# Fitting a minibinder to a phage HNH protein

How do you grip a surface rich in arginine and lysine when acids and histidines lie among them? Each charge you offer may attract one neighbour and repel another, and each polar group you bury must give up its water. That is the problem on our target, an HNHc domain containing protein from an uncultured Caudovirales phage.

Target sequence: MKRSTIRRTIKHKDPVTPGVRELVLKRDRGCIASRIGMPGLCGSQFGPSPYPTLEIDHVNNAGLGKRGPSTQENLVTLCGLHHRMKTEQGRIWRPKINDYLSELYSES

Starting minibinder, 93 residues: QPSALERRLRRYARIVPQNAGDYDDDYPYDAGEEPSAERAARMIARLLRILRRGSARAVLAYIYNNYMNYDGDEYFNDVLDEVLDLVEEAAAQ

Structure prediction before any mutation:
């Protein structure tokens, strides 16, 4: 098969809607890194910054290479720097992010 | 007969490329020249070859020596984490 040069296809199945994005950003009040013990100052993909970029992260997958749901219970706000850290060290940070979400949505 | 781990990895190799279209890359930049799904499929195929000649423990060692340099490819890293969980479970038996 000829290798494709197209790097990305537009996804249509479960995007993060503007309403859900706004809810998650307000819920988190910025990057959650310090609340889960991620080291370092917030910033962007280019390093620490007093004006961090904010991104929405899908925390858990649905398995078999499928992305998890785009609902508030599976989304968090991370700055560009800490989002990269979670992606590169997911086995360390995903459990701690899930603890954070569990505290937010726990009903006892 | 194929082990439970081999059957699960074969399922991953078949289904992962089909699900790659569900991934919305959370990063605003290009993932590079090679599609993440092809990279993931190649990893799984390599692990299957190692498993057939050896054991789940050999696969686990290979992962630790060759794939634990995680990068900014969210899709690949997520598939790797799922596969690693399967292999760790199998190696513990």
């Amino acid at each position: 098969m000829k290798r494709s040069t197209i790097r990305r296809t537009i996804k249509h199945k479960d995007p993060v809607t503007p309403g859900v994005r706004e809810l998650v950003l307000k819920r988190d009040r910025g990057c959650i890194a310090s609340r889960i013990g991620m080291p370092g100052l917030c910033g962007s993909q280019f390093g620490p910054s007093p004006y961090p970029t904010l991104e929405i992260d899908h925390v858990n997958n649905a398995g078999l290479g499928k992305r998890g749901p785009s609902t508030q219970e599976n989304l968090v706000t991370l700055c560009g720097l800490h989002h990269r850290m979670k992606t590169e060290q997911g086995r360390i940070w995903r459990p701690k992010i899930n603890d954070y979400l569990s505290e937010l949505y726990s009903e006892s | 007969q194929p082990s439970a781990l081999e059957r699960r990895l074969r399922r991953y190799a078949r289904i992962v490329p089909q699900n790659a279209g569900d991934y919305d890359d959370d990063y605003p930049y290009d993932a590079g020249e090679e599609p993440s799904a092809e990279r993931a499929a190649r990893m799984i195929a390599r692990l299957l070859r190692i498993l057939r000649r050896g054991s789940a423990r050999a696969v686990l060692a290979y992962i630790y020596n060759n794939y634990m340099n995680y990068d900014g490819d969210e899709y690949f890293n997520d598939v790797l984490d799922e596969v690693l969980d399967l292999v760790e479970e199998a190696a513990a038996q």

All structures and outcomes here come from comparing computed models, not from measurement. Each mutant is made from, and judged against, the best design so far, called the template. Residues belong to the binder unless identified as the target's.

## Tyr12→Lys + Asp85→Glu

Problem: Would these substitutions disrupt binding?

Solution: Yes, predicted binding falls steeply. In the template, Tyr12 in helix 1 rests on target Leu64, and Asp85 in helix 5 forms a salt bridge with target Arg91. The mutant cannot be placed reliably, and either change could be responsible.

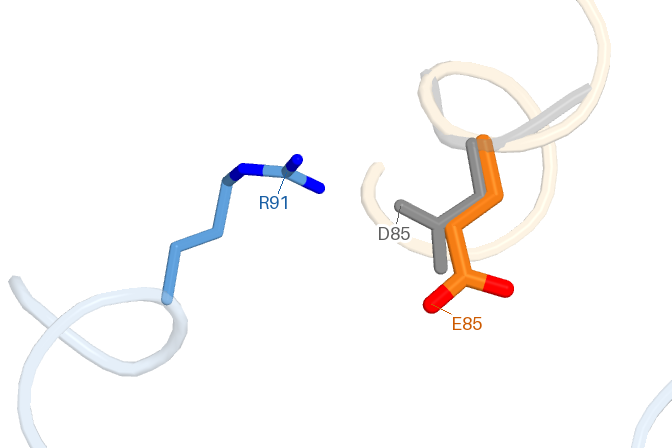
Asp85→Glu overlaid on the template's pose beside target Arg91, with the old side chain gray, the new orange and the target blue. Dashes in these pictures mark polar contacts in a single prediction; the description keeps to bonds found in a majority of the models.

## Leu84→Ala

Problem: Is binding preserved in this mutant?

Solution: No, predicted binding is reduced, and the placement is uncertain. Leu84 in helix 5 lies against target Arg91. Arginine has a hydrocarbon stem as well as a charged tip, and alanine is probably too short to cover it.

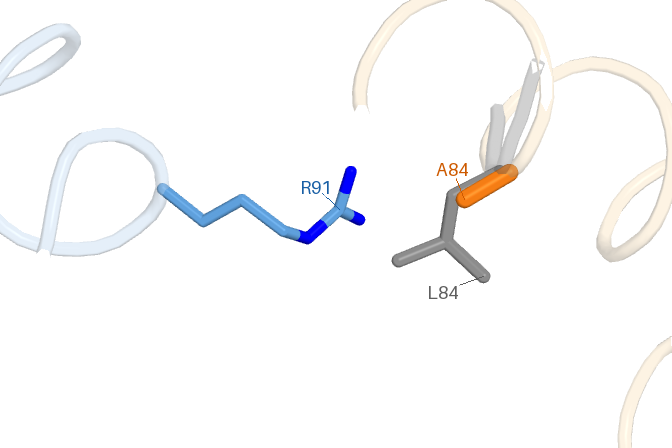
Leu84→Ala on the template's pose, beside target Arg91.

## Tyr12→Leu + Asp81→Gln

Problem: How would you characterise this mutant's binding?

Solution: Severely impaired in the prediction, with no dependable arrangement. Asp81 in the template touches target Arg91 and pairs with target Arg94. Glutamine lacks that charge, while leucine lacks the ring that meets target Leu64. Either loss might matter.

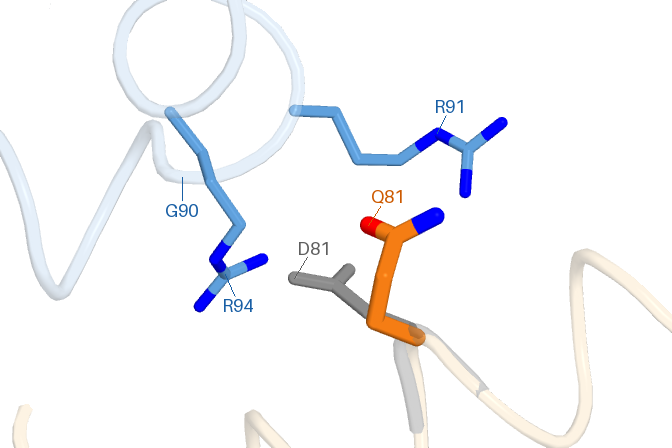
Asp81→Gln on the template's pose, near target Arg91 and Arg94.

## Asn19→Tyr + Gly72→Leu

Problem: Does this pair improve binding?

Solution: No, it is a predicted regression. Asn19 hydrogen-bonds to the backbone of target Leu64, while Gly72 grazes target Thr87 and Glu88. Larger side chains may crowd these loop positions, but the mutant's placement is too uncertain to tell.

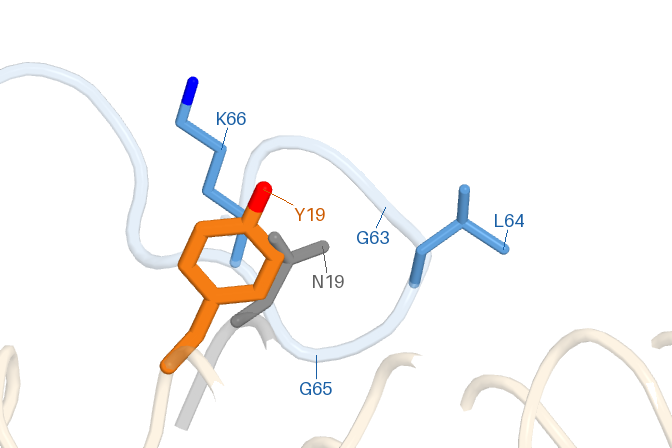
Asn19→Tyr beside target Gly63 through Lys66.

## Tyr23→Gln + Gly72→Arg

Problem: Would this pair disrupt binding?

Solution: Yes, modelled binding weakens, and no trustworthy complex emerges. Tyr23 in helix 2 hydrogen-bonds to target Asn61 and lies against target Lys66 and Arg67. Glutamine may not replace that broad ring, and Arg72 adds bulk and positive charge near a largely basic surface.

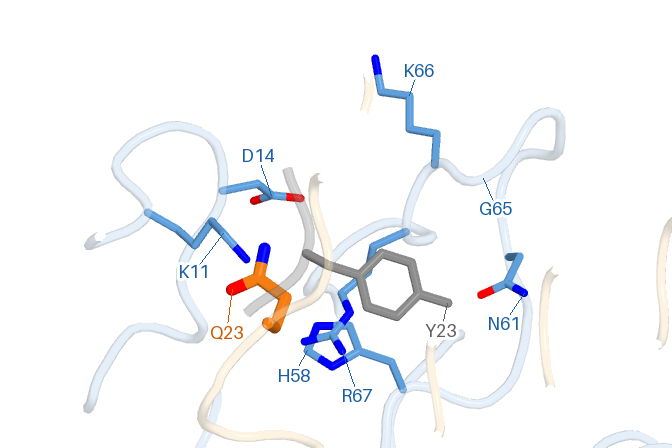
Tyr23→Gln on the template's pose, near target Asn61, Lys66 and Arg67.

## Tyr70→Arg + Glu74→Lys

Problem: Does binding survive these substitutions?

Solution: Yes, predicted binding is essentially preserved. Lys74 removes an acid from beside target Asp57 but gives up a salt bridge to target Arg67, which Asp25 now engages. Arg70 only brushes target Glu88, where tyrosine rests. Gains and losses may cancel, and the starting design remains the template.

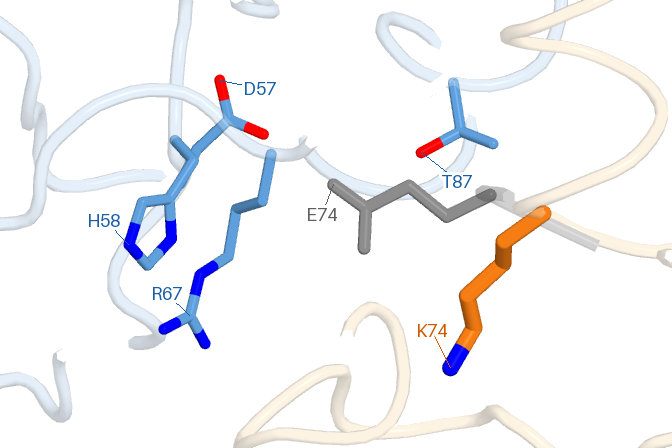
Glu74→Lys near target Asp57, Arg67 and Thr87.

## Asp22→Glu + Ala31→Ser

Problem: What happens to binding here?

Solution: Predicted binding improves greatly, and this mutant becomes the template. Asp22 in helix 2 pairs with target Lys13. Glu22, one carbon longer, instead lies along target Lys66 and Arg67, with hydrogen bonds involving backbone atoms to target His12 and Arg67. Tyr75 also gains a bond to the backbone of target Gly65. Position 31 makes no lasting contact, so Glu22 is the likelier cause, though it is not tested alone.

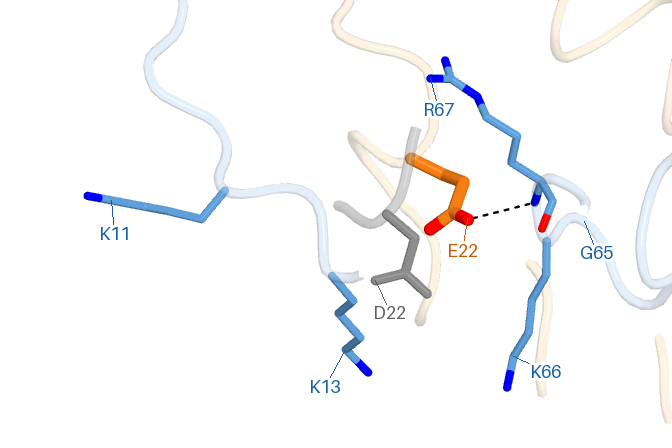
Asp22→Glu among target Lys13, Lys66 and Arg67.

## Glu22→Asp + Tyr70→Lys

Problem: Is this mutant an improvement?

Solution: No, computed binding regresses and the binder shifts. Asp22 keeps only a bond from its backbone to target Arg67, losing glutamate's packing. Lys70 scarcely reaches target Glu88, so both positions lose contact.

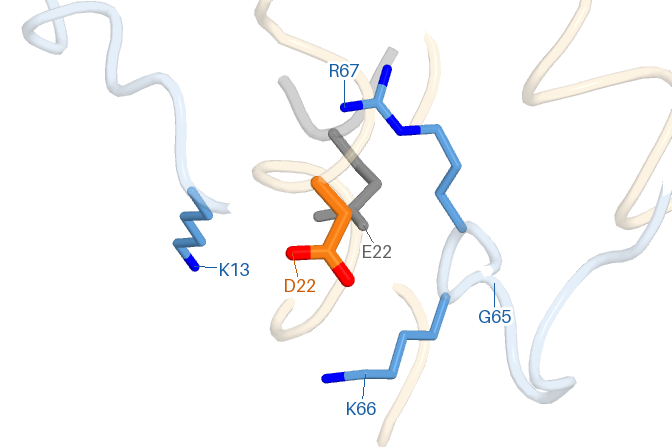
Glu22→Asp near target Lys66 and Arg67.

## Glu22→Asp + Gly72→Ile

Problem: Would this combination disrupt binding?

Solution: Yes, binding is predicted to weaken. The binder moves, Asp22 returns to target Lys13, and Tyr75 loses its bond to target Gly65. Ile72 gains contact with target Arg84, apparently without making up the difference.

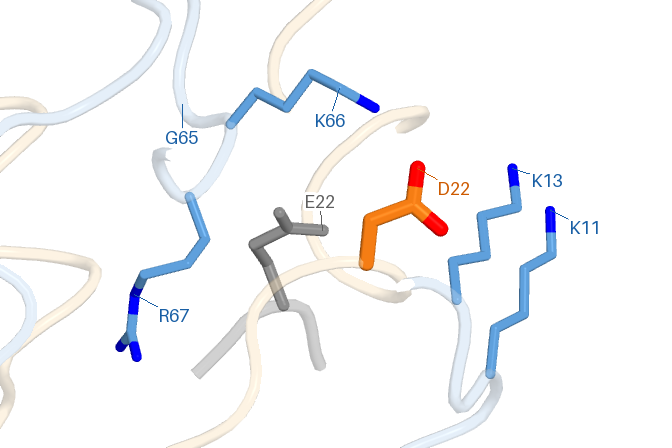
Glu22→Asp with target Lys11, Lys13 and Arg67.

## Asp26→Tyr + Asp71→Trp

Problem: Is binding preserved with these aromatic residues?

Solution: No, modelled binding is reduced. Neither residue at 26 holds the target steadily. Trp71 settles against target Arg84 and Glu88, where aspartate makes little contact, but the binder shifts and Glu22 loses its packing against target Lys66 and Arg67. The new contact may cost a more useful one.

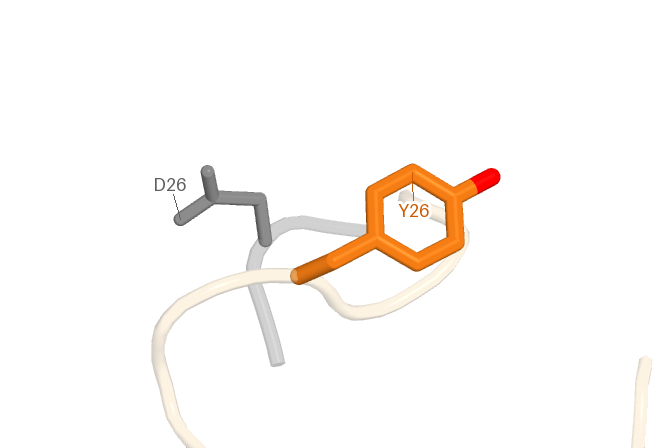
Asp26→Tyr with the template overlaid on the new pose and no target residue close enough to draw.

## Tyr70→Lys

Problem: How does this substitution fare alone?

Solution: Predicted binding is about unchanged, and the template stays. Lysine lies against target Glu88 as tyrosine does, so this loop position seems not to need a ring. That points to Asp22 as the liability in Glu22→Asp + Tyr70→Lys.

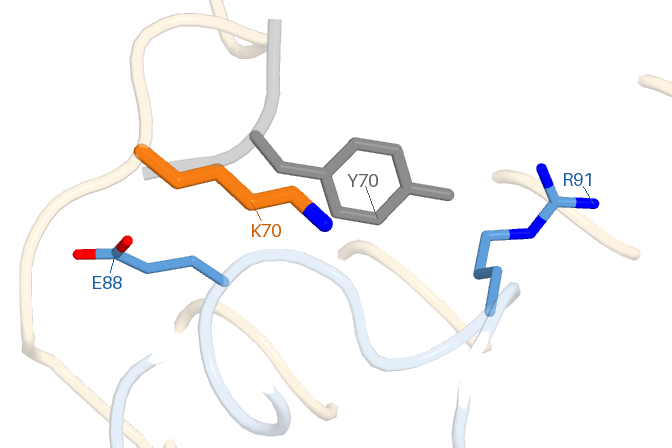
Tyr70→Lys beside target Glu88 and Arg91.

## Tyr23→Pro + Asp26→Glu

Problem: Does this pair improve binding?

Solution: No, it is a large predicted regression. Glu26 reaches target His58, but Pro23 loses tyrosine's contacts with target Asn61 and Arg67, and Glu22 loses its packing as the binder moves. Proline, lacking a backbone NH, may also distort helix 2.

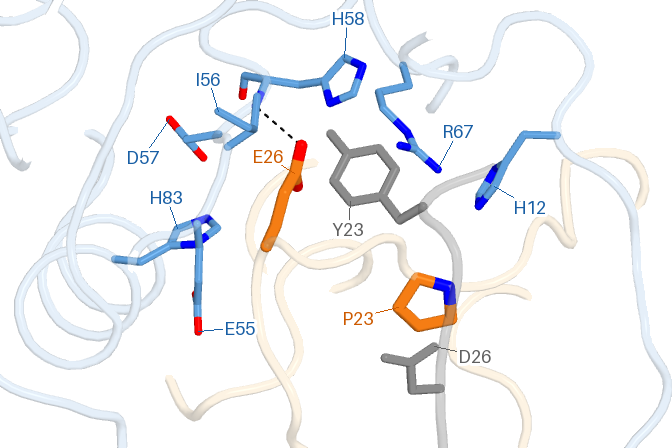
Tyr23→Pro + Asp26→Glu near target His58 and Arg67, with the template overlaid on the new pose.

## Asp24→Pro + Glu74→Ser

Problem: Would these substitutions disrupt binding?

Solution: Yes, computed binding declines. Locally, both look reasonable: Pro24 meets target His12, where aspartate only skims target Arg67, and Ser74 adds a hydrogen bond to target Thr87. Yet the binder shifts and Glu22 again loses its packing, which may outweigh those gains.

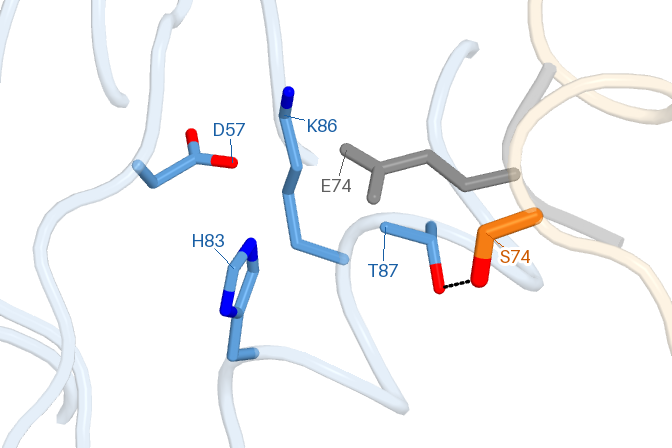
Glu74→Ser near target Asp57 and Thr87.

## Glu74→Pro

Problem: Is binding preserved with proline here?

Solution: Preserved and improved, by prediction, so Pro74 enters the template. It keeps contact with target Thr87 and removes the like charge beside target Asp57. The binder resettles, with Asp26 bonding to target His58. Charge relief may help, but the lysine and serine mutants, each with a second substitution, remove that acid without a net gain. Proline's rigidity may also suit this early part of helix 5.

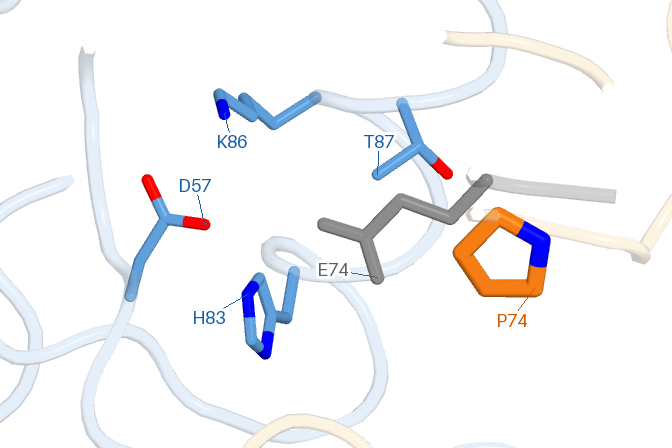
Glu74→Pro near target Asp57 and Thr87.

## Glu38→Gln

Problem: How would you characterise this outcome?

Solution: Predicted binding is essentially unchanged, and the template stays. Neither side chain at this helix 3 position engages the target steadily, so its charge probably matters little.

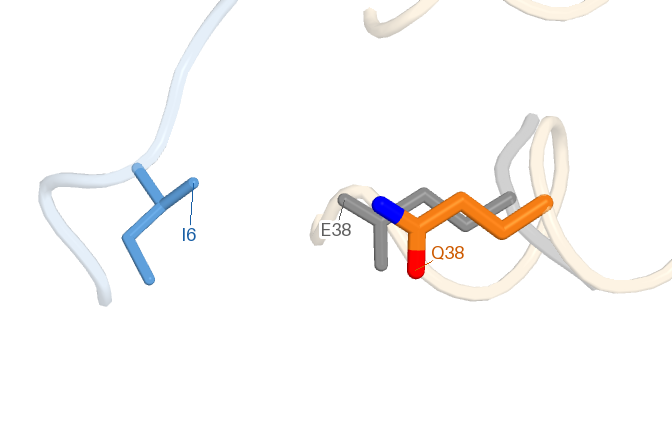
Glu38→Gln with target Ile6.

## Val16→Phe + Tyr27→Gly

Problem: Is this mutant an improvement?

Solution: No, modelled binding is far worse. Phe16 covers target Leu64 and Gly65 more fully than valine. However, Gly27 abandons tyrosine's hydrogen bond to target His83 and its packing against target His83, Arg84 and Thr87. The binder shifts, and Tyr12 and Asn19 lose bonds to the target's backbone. Both the missing ring and the added bulk are suspects.

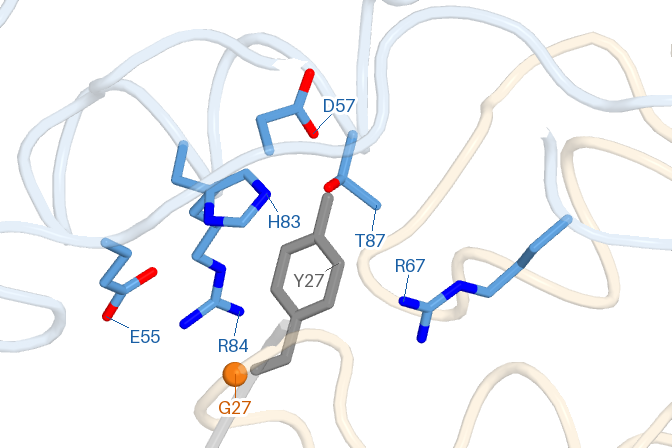
Tyr27→Gly beside target His83, Arg84 and Thr87.

## Arg11→Lys + Tyr29→Glu

Problem: Would this pair disrupt binding?

Solution: No, predicted binding looks undisturbed, and the template stays. Lysine, like arginine, offers a long stem to target Leu64. Glu29 gives up most of tyrosine's contact with target Gln45 and Thr53, which suggests that this contact contributes little.

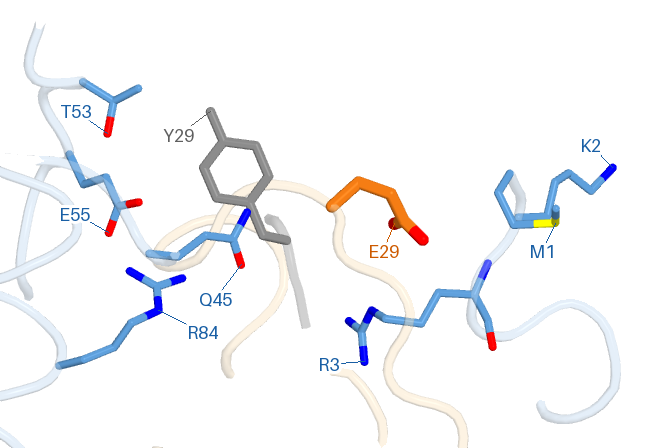
Tyr29→Glu near target Gln45, Thr53 and Glu55.

## Ala20→Val + Tyr29→Trp

Problem: Is binding preserved with these larger loop residues?

Solution: Predicted binding improves, and both join the template. Trp29 keeps contact with target Gln45, trades target Thr53 for Arg84, and hydrogen-bonds to target Glu55. Indole's broad face and NH donor plausibly suit that mixed patch. Tyr27 also gains a bond to target Asp57. Val20, like alanine, only grazes the target, although its contribution cannot be separated.

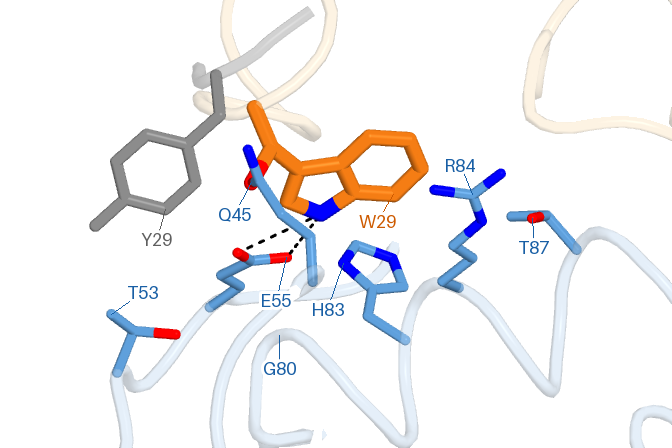
Tyr29→Trp among target Gln45, Glu55 and Arg84.

## Pro74→Glu + Asn77→Glu

Problem: What outcome do you expect from this pair?

Solution: Predicted binding is severely impaired, with no reliable placement. Both template residues touch target Thr87, and Asn77 hydrogen-bonds to its backbone. Glu74 may restore repulsion from target Asp57, while a charged Glu77 cannot donate a hydrogen bond as asparagine can. Neither is kept.

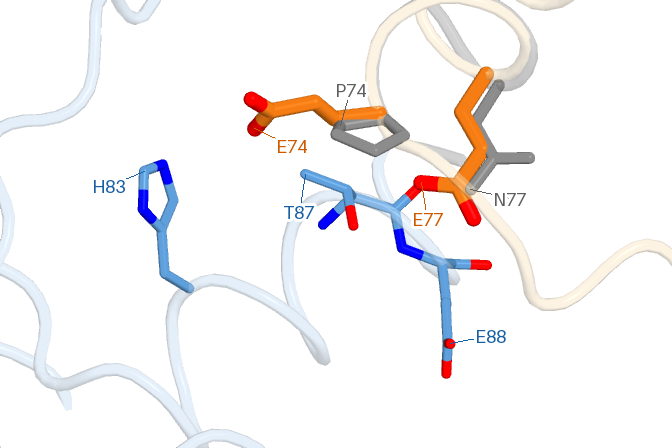
Pro74→Glu + Asn77→Glu on the template's pose, near target His83, Thr87 and Glu88.

## What does this target want?

The best design carries Ala20→Val + Asp22→Glu + Tyr29→Trp + Ala31→Ser + Glu74→Pro. Its predicted binding is far better than the starting design's, and its interface is modelled with confidence.

Final sequence: QPSALERRLRRYARIVPQNVGEYDDDYPWDSGEEPSAERAARMIARLLRILRRGSARAVLAYIYNNYMNYDGDPYFNDVLDEVLDLVEEAAAQ

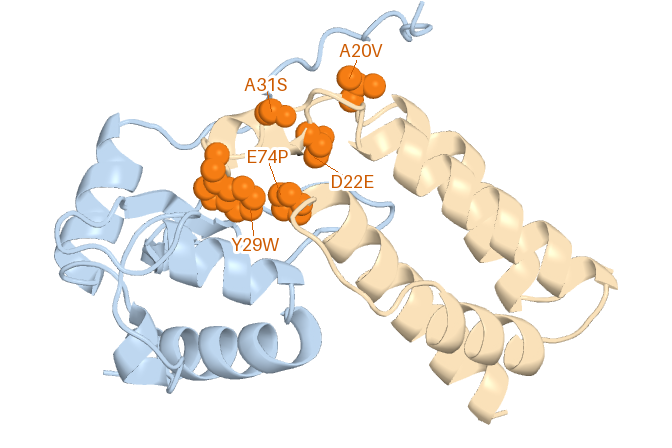
The final complex, with the target pale blue, the binder pale orange and the side chains that differ from the start as orange spheres.

The predictions favor glutamate over aspartate at 22, lying along target Lys66 and Arg67. Nearby, they favor aromatic residues that also form hydrogen bonds: Tyr23 to target Asn61, Tyr27 to target Asp57 and His83, and Trp29 to target Glu55. These preferences are inferred from paired substitutions.

Along helix 5, single substitutions support proline at 74 against target Thr87 and leucine over alanine at 84 against target Arg91. In the final model, Asn77 bonds to the backbone of target Thr87, Asp78 pairs with target Arg94, and the binder's Asp85 and Glu88 pair with target Arg91. The target's Leu64 loop receives nonpolar cover from Tyr12 and Ile15, while Tyr12, Asn19, Tyr75 and Glu82 bond to its backbone.

Positions 11, 38 and 70 appear to tolerate the changes tried. The predictions disfavor stripping the rings from 12, 23 or 27, placing acids together at 74 and 77, and gaining a local contact at the cost of Glu22's fit against the target.